# Mutating a helical minibinder against a DUF1127 protein

The surface this binder covers is mostly helical, with alanines, larger hydrophobic side chains and polar groups interspersed with charged patches. It belongs to a DUF1127 domain-containing protein from unclassified Paracoccaceae, and the 69-residue minibinder lays two helices against it.

Target sequence: MLNKIYRAIVISRTKTAAINTLAHLSERDLNDMGISHASFVEAQVESVIAELDAQDREAANTIMRKQIETSAKRLFAAV

Starting binder: MIEEILQEKLEKDIEELVEKVKEVRKKAKKVPDPKERKELRKEFIELLQEGFKKLRKKLPKEVKELMKS

Here is the predicted structure of the unmutated complex.
């Protein structure tokens, strides 16, 4: 629950920041330089989602490793 | 209010990035040689992409700090 809120805020603020950055530049100037508004914003959102997904995978792996270690300790202690 | 503080911090970073890329755009307009113009376009793209990437990587930390408050 808290992680979903965190993700939503980070993604939303990234998108807003990208849009605000491009708002200072004309679409003609961006096109002349080889960048479209949509492709730039989309690339930044995709990049941040990928980074957040990698964080979530690493957190899940850490939790699972600790659970396996705890279960192994309980089995050995039960003798 | 907390979101307004985060917005203000990023706006300064955004304005700095925009000024840098605008300078490259100004140079590109003045250059008649197509090869030099292509290099300036490449510089513009790299500056915008790398500059924004540095800026947005601050967001996860700042969001975490605001959520702690």
């Amino acid at each position: 629950m808290l992680n979903k809120i965190y993700r939503a805020i980070v993604i939303s603020r990234t998108k807003t920041a990208a849009i605000n950055t491009l708002a200072h530049l004309s679409e003609r100037d961006l096109n002349d330089m080889g960048i479209s508004h949509a492709s730039f914003v989309e690339a930044q959102v995709e990049s941040v989602i990928a980074e957040l997904d990698a964080q979530d995978r690493e957190a899940a792996n850490t939790i699972m490793r600790k659970q396996i270690e705890t279960s192994a300790k309980r089995l050995f202690a039960a003798v | 209010m907390i979101e307004e503080i985060l917005q203000e911090k990023l706006e300064k970073d955004i304005e700095e990035l925009v000024e840098k890329v605008k300078e490259v755009r100004k140079k590109a307009k003045k250059v008649p040689d197509p090869k030099e113009r292509k290099e300036l376009r490449k510089e513009f793209i790299e500056l915008l992409q790398e500059g924004f990437k540095k800026l947005r990587k601050k967001l996860p930390k700042e969001v975490k700090e605001l959520m702690k408050s």

The binder's first helix runs past target R13, T21 and H24 toward D29 and M33. Its second returns along target I35, F40 and Q44 and ends near Y6. All structures and mutation effects here are inferred from computer predictions, not measured. Each mutant is built on the current lead, meaning the best design so far.

## F to L at position 52 and R to N at position 56

If these two mutations are made, the binder is predicted to bind the target far worse. In the starting design's second helix, F52 rests against target A17, A18, F40 and Q44. Binder R56 hydrogen-bonds to target Q44, touches S47 and forms a salt bridge with E51.

The mutant has no reliable modelled placement. Shorter side chains plausibly fail to reach these partners, but the pair does not separate the two effects. The starting design remains the current lead.

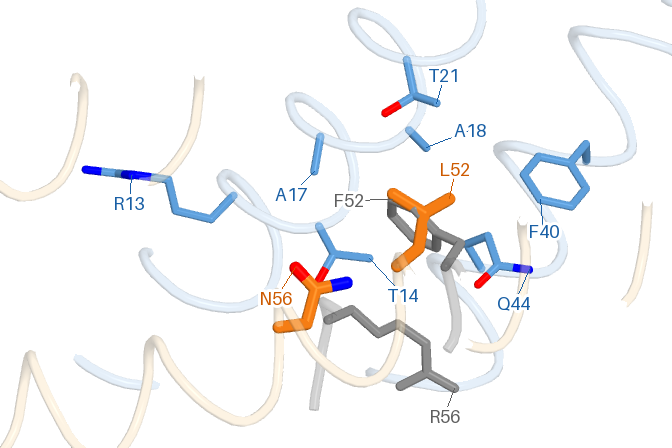
F to L at position 52 and R to N at position 56, with old side chains gray, new ones orange, and target residues including A17, F40 and Q44 blue. Here and below, any dashes link polar atoms that lie close in one sampled model; only those that persist from model to model count as bonds in the text.

## L to A at position 17

If you make this mutation, predicted binding goes down sharply. Binder L17, in the first helix, only grazes target T21, and the alanine mutant cannot be placed with confidence. So light a contact does not explain the loss. Leucine may instead support the packing between the binder's own helices, and it stays.

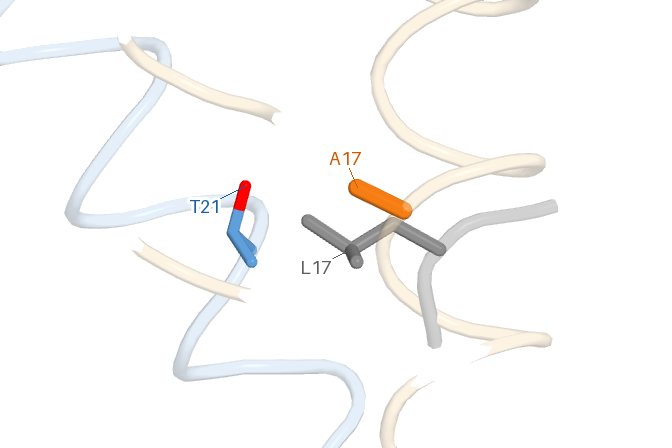
L to A at position 17, beside target T21.

## R to Q at position 41

The predicted consequence of this mutation is weakened binding. Binder R41 sits in the second helix against target M33, while the glutamine mutant yields no trustworthy complex. Glutamine is shorter and neutral, so it may lose useful reach or attraction to the nearby acidic stretch of the target. The current lead is unchanged.

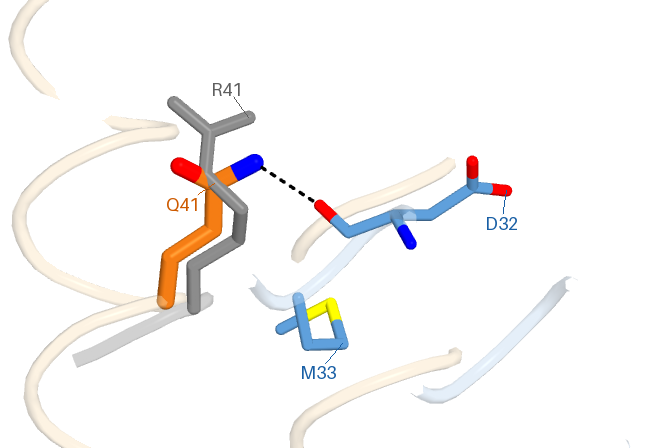
R to Q at position 41, with target D32 and M33.

## F to I at position 52

This mutant's modelled engagement with the target fades severely. Phenylalanine spans target A17, A18, F40 and Q44, whereas with isoleucine the binder's placement is uncertain.

Changing position 52 alone is therefore enough for a large predicted loss. The target's small alanines probably leave room for a broad, flat ring that a branched aliphatic chain cannot replace, which would also fit the earlier leucine mutant. Binder F52 is retained.

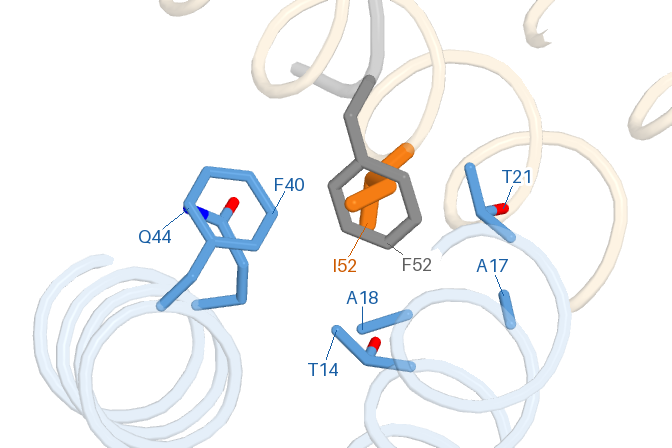
F to I at position 52, among target A17, A18, F40 and Q44.

## F to I at position 44

For this mutation, the model expects binding to hold. Binder F44, in the second helix, touches target L30, M33 and I35, and isoleucine keeps only M33. Elsewhere, binder V18 and F52 pick up target T21, while the salt bridge from binder R25 to target D32 is among the contacts lost.

The gains may offset the losses, and this ring appears more dispensable than the one at position 52. With no clear advantage, the mutation is not carried forward.

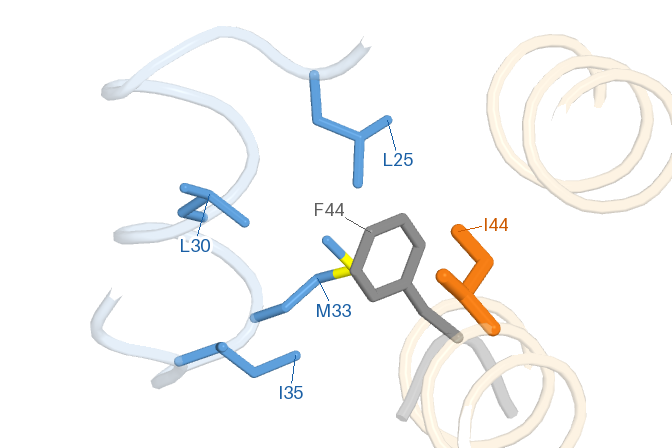
F to I at position 44, with target L25, L30, M33 and I35.

## R to K at position 41

In the prediction, this mutation renders the binder stickier toward the target. Lysine lies against target M33 as arginine does, and adds a hydrogen bond to the backbone of target D32.

Taken with the glutamine result, this suggests that the site prefers a positive charge, and that lysine's compact tip fits more easily than arginine's broad one. The mutant becomes the current lead.

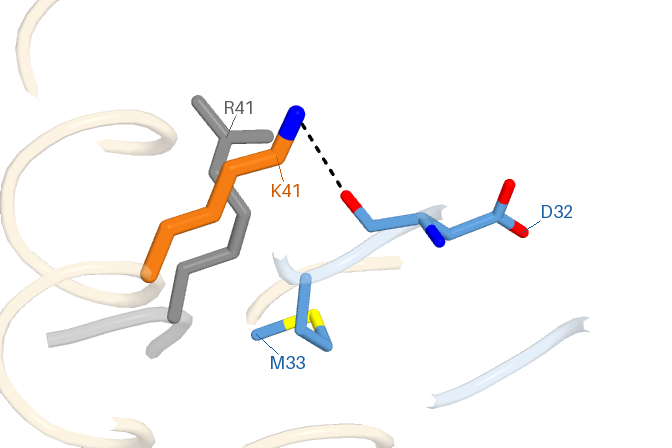
R to K at position 41, next to target D32 and M33.

## P to R at position 60

If this mutation is made, the binder is expected to bind better. In the current lead, P60 of the second helix only brushes target Y6 and V10. Arginine reaches target V48, E51 and L52, forming a salt bridge with E51 and a hydrogen bond to Q55. Its backbone also hydrogen-bonds to target Y6.

The long, charged side chain seems to recruit surface that proline cannot reach, and removing proline may also relax the helix. Although binder E3 loses its salt bridge to target R13, R60 joins K41 in the current lead.

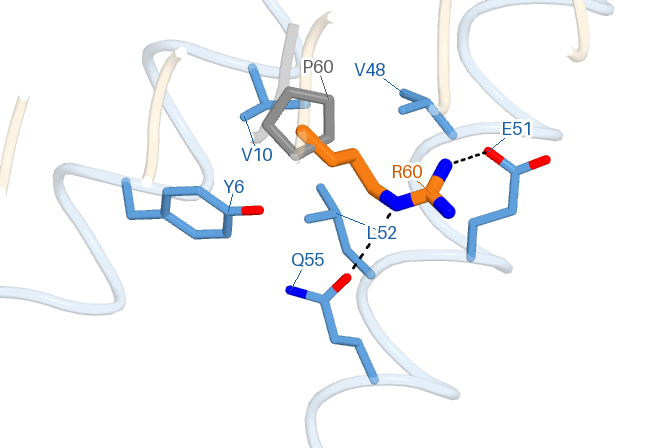
P to R at position 60, with target Y6, V48, E51, L52 and Q55.

## R to P at position 56

If you make this mutation, computed binding drops a long way. Binder R56 now lies against target T14, S47, V48 and E51, with a hydrogen bond to Q44 and a salt bridge to E51.

No dependable complex emerges with proline. It cannot supply those polar interactions and lacks the backbone NH used in helical hydrogen bonding, so both lost contacts and distortion could contribute. Arginine stays.

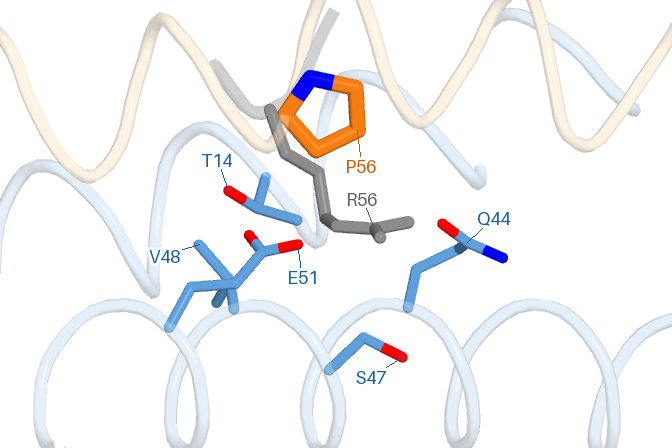
R to P at position 56, laid onto the earlier design's pose, with target T14, Q44, S47, V48 and E51.

## Q to D at position 7 and A to I at position 28

The expected consequence of these first-helix mutations is strengthened binding. Binder Q7 has no persistent target contact in the current lead, while aspartate forms a salt bridge with target R13. At position 28, isoleucine touches target M33 as alanine does, but offers more hydrophobic surface.

Either mutation could be responsible, and both are carried forward. Binder K41 loses its hydrogen bond to the target D32 backbone here, so that bond appears not to be essential.

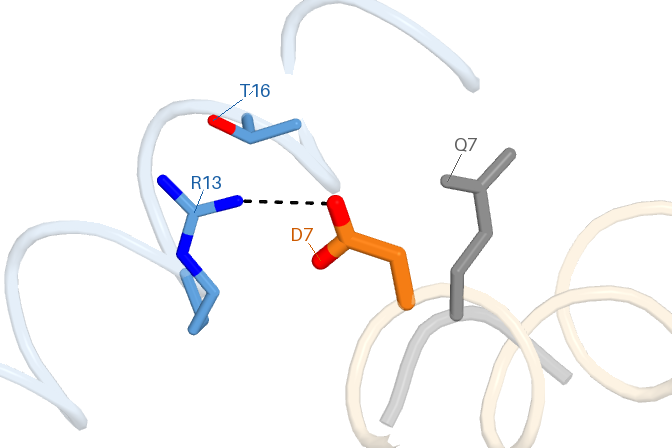
Q to D at position 7, with target R13 and T16.

## I to V at position 14

This mutant's predicted engagement with the target remains about steady. Binder I14, in the first helix, contacts target A17 and T21, and the smaller valine keeps only T21. A branched hydrophobic side chain seems sufficient here even without the extra reach. The current lead keeps isoleucine.

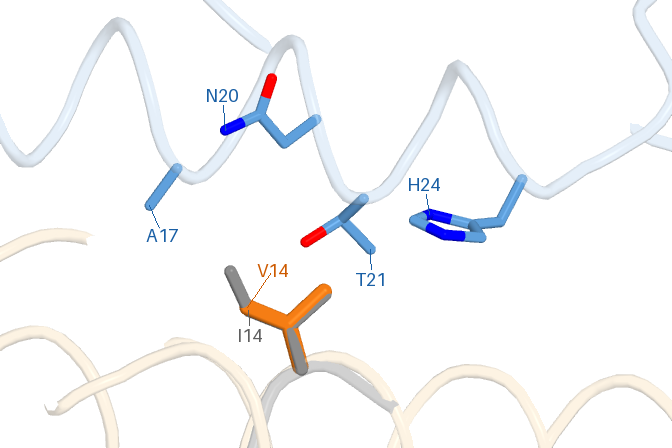
I to V at position 14, near target A17, N20, T21 and H24.

## L to F at position 17 and R to Q at position 25

For this pair, the model expects binding to fall. Binder F17 settles against target T21, which leucine only skims. Farther along the first helix, glutamine gives up the salt bridge from binder R25 to target D29 and hardly reaches the target. Binder K29 pairs with that aspartate instead.

The lost charge could matter, or the larger ring could shift the helices, since binder K22 also loses its hydrogen bond to the target H24 backbone. Neither mutation is isolated, and neither is kept.

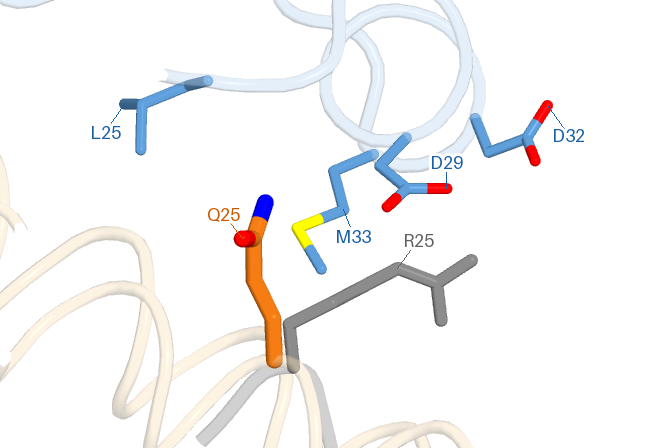
R to Q at position 25, with target L25, D29, D32 and M33.

## R to E at position 25

As modelled, this mutation leaves the binder about as sticky toward the target as before. Glutamate still touches target D29, but places a like charge where arginine makes a salt bridge. Binder K29 again pairs with target D29, which may compensate.

A positive charge at position 25 thus looks optional. That casts some suspicion on F17 in the previous pair, although glutamate and glutamine need not behave alike. The current lead retains R25.

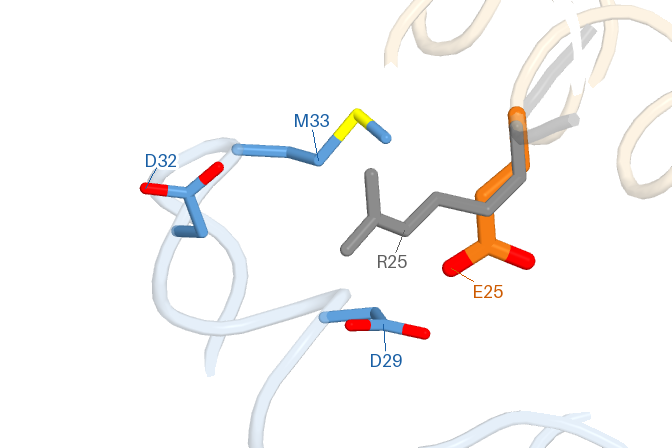
R to E at position 25, with target D29, D32 and M33.

## K to R at position 9

If this mutation is made, the binder is predicted to bind about equally well. Neither side chain makes a lasting target contact from this first-helix position, and the charge is conserved, so the interface probably sees little difference. Lysine stays.

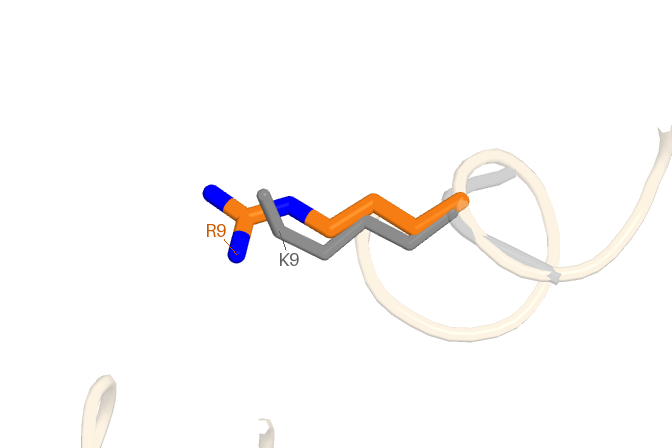
K to R at position 9, with no target residue close enough to draw.

## E to R at position 8

If you make this mutation, predicted binding stays put. This first-helix position has no consistent target partner with either residue. Even a charge reversal seems tolerated away from the contact surface, and the current lead is unchanged.

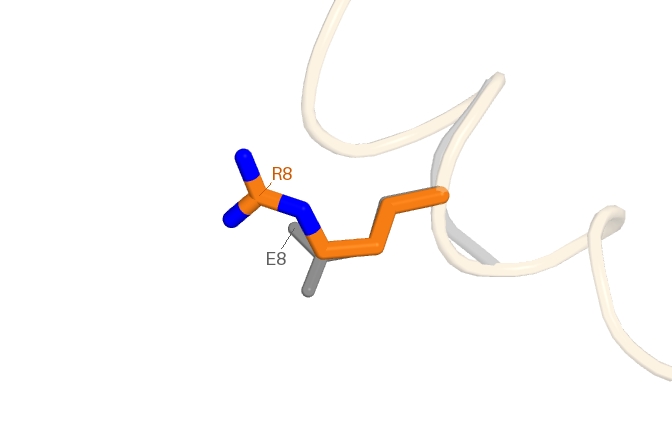
E to R at position 8, with no target residue within drawing distance.

## E to R at position 3 and R to Y at position 56

The computed consequence of this pair is greatly weakened binding. Binder position 3 touches target R13 before and after, though it now brings a like charge. Binder Y56 rests against target V10, V48 and E51, without arginine's hydrogen bond to Q44 or salt bridge to E51. Nearby, binder R60 loses its backbone hydrogen bond to target Y6 and its packing against E51 and L52.

Disruption around position 56 would fit the earlier mutants there, but position 3 may contribute too. Both mutations are dropped.

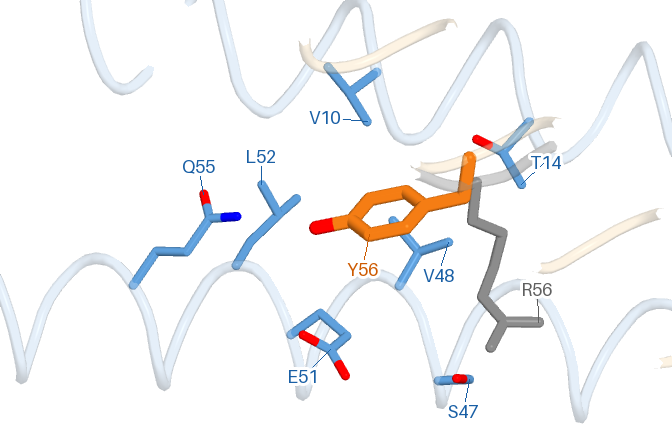
R to Y at position 56, with target residues including V10, V48 and E51.

## I to T at position 14 and L to T at position 59

This double mutant's engagement with the target is predicted to fade. Binder T14 keeps target T21 but loses A17. In the second helix, binder L59 covers target V10, R13 and T14, whereas threonine reaches only V10.

Valine at position 14 loses the same A17 contact without a clear cost. The likelier causes are therefore reduced packing at position 59, added polarity at either site, or both. The current lead stands.

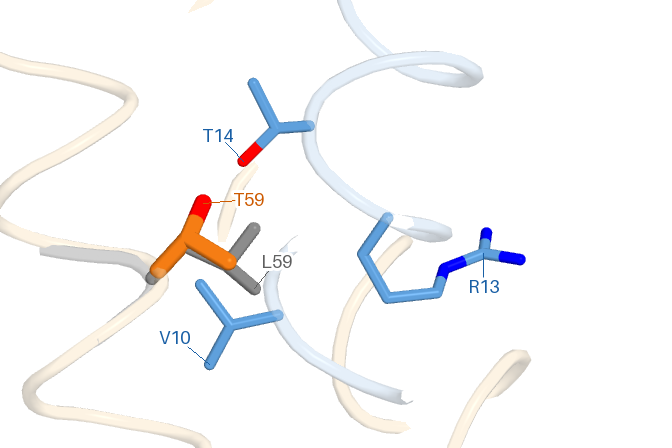
L to T at position 59, with target V10, R13 and T14.

## E to M at position 15 and E to K at position 36

For these mutations, the model expects binding to hold. In the first helix, methionine gains a contact with target H24 that glutamate lacks. Binder position 36, in the second helix, has no regular target partner either way. An added contact does not necessarily improve the prediction, and the pair is not adopted.

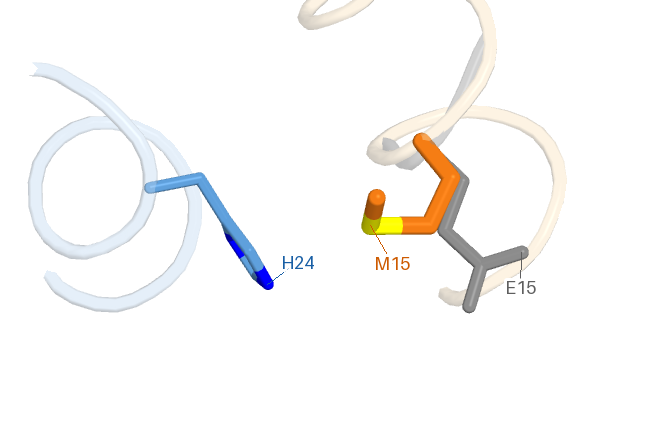
E to M at position 15, beside target H24.

## What this target wants from a binder

The best design overall carries Q to D at position 7, A to I at position 28, R to K at position 41 and P to R at position 60. It is predicted to bind far better than the start, with a confidently modelled interface.

Final binder: MIEEILDEKLEKDIEELVEKVKEVRKKIKKVPDPKERKELKKEFIELLQEGFKKLRKKLRKEVKELMKS

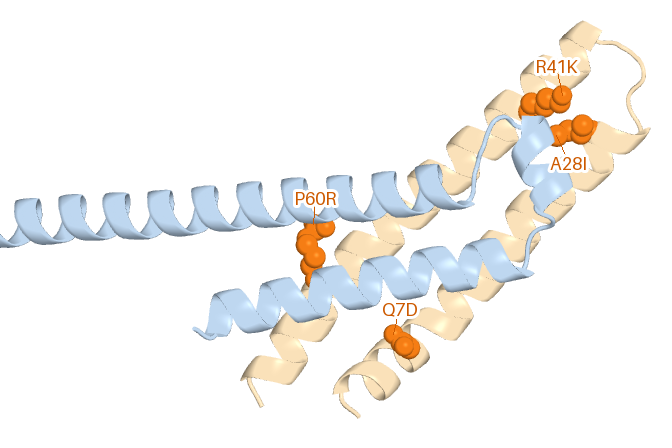
The whole final complex, with the target pale blue, the binder pale orange and side chains that differ from the start as orange spheres.

The predictions favor a second helix with an aromatic ring at position 52, set against target A17, A18 and F40. They also favor arginines at binder positions 56 and 60, whose long chains combine packing with salt bridges to target E51, and lysine at position 41 beside target M33. Aspartate at position 7, facing target R13, and isoleucine at position 28, facing target M33, are supported as a pair.

Hydrophobic side chains suit binder positions 14, 44 and 59, with valine tolerated at 14 and isoleucine at 44. Leucine is the safest choice at 17 despite its light target contact. Binder positions 8, 9, 15, 25 and 36 show some latitude.

The predictions argue against alanine at 17, glutamine at 41, an aliphatic replacement at 52 and paired threonines at 14 and 59. They also favor leaving binder R56 alone: every mutant that replaces it is predicted to bind far worse, although only proline is tested by itself.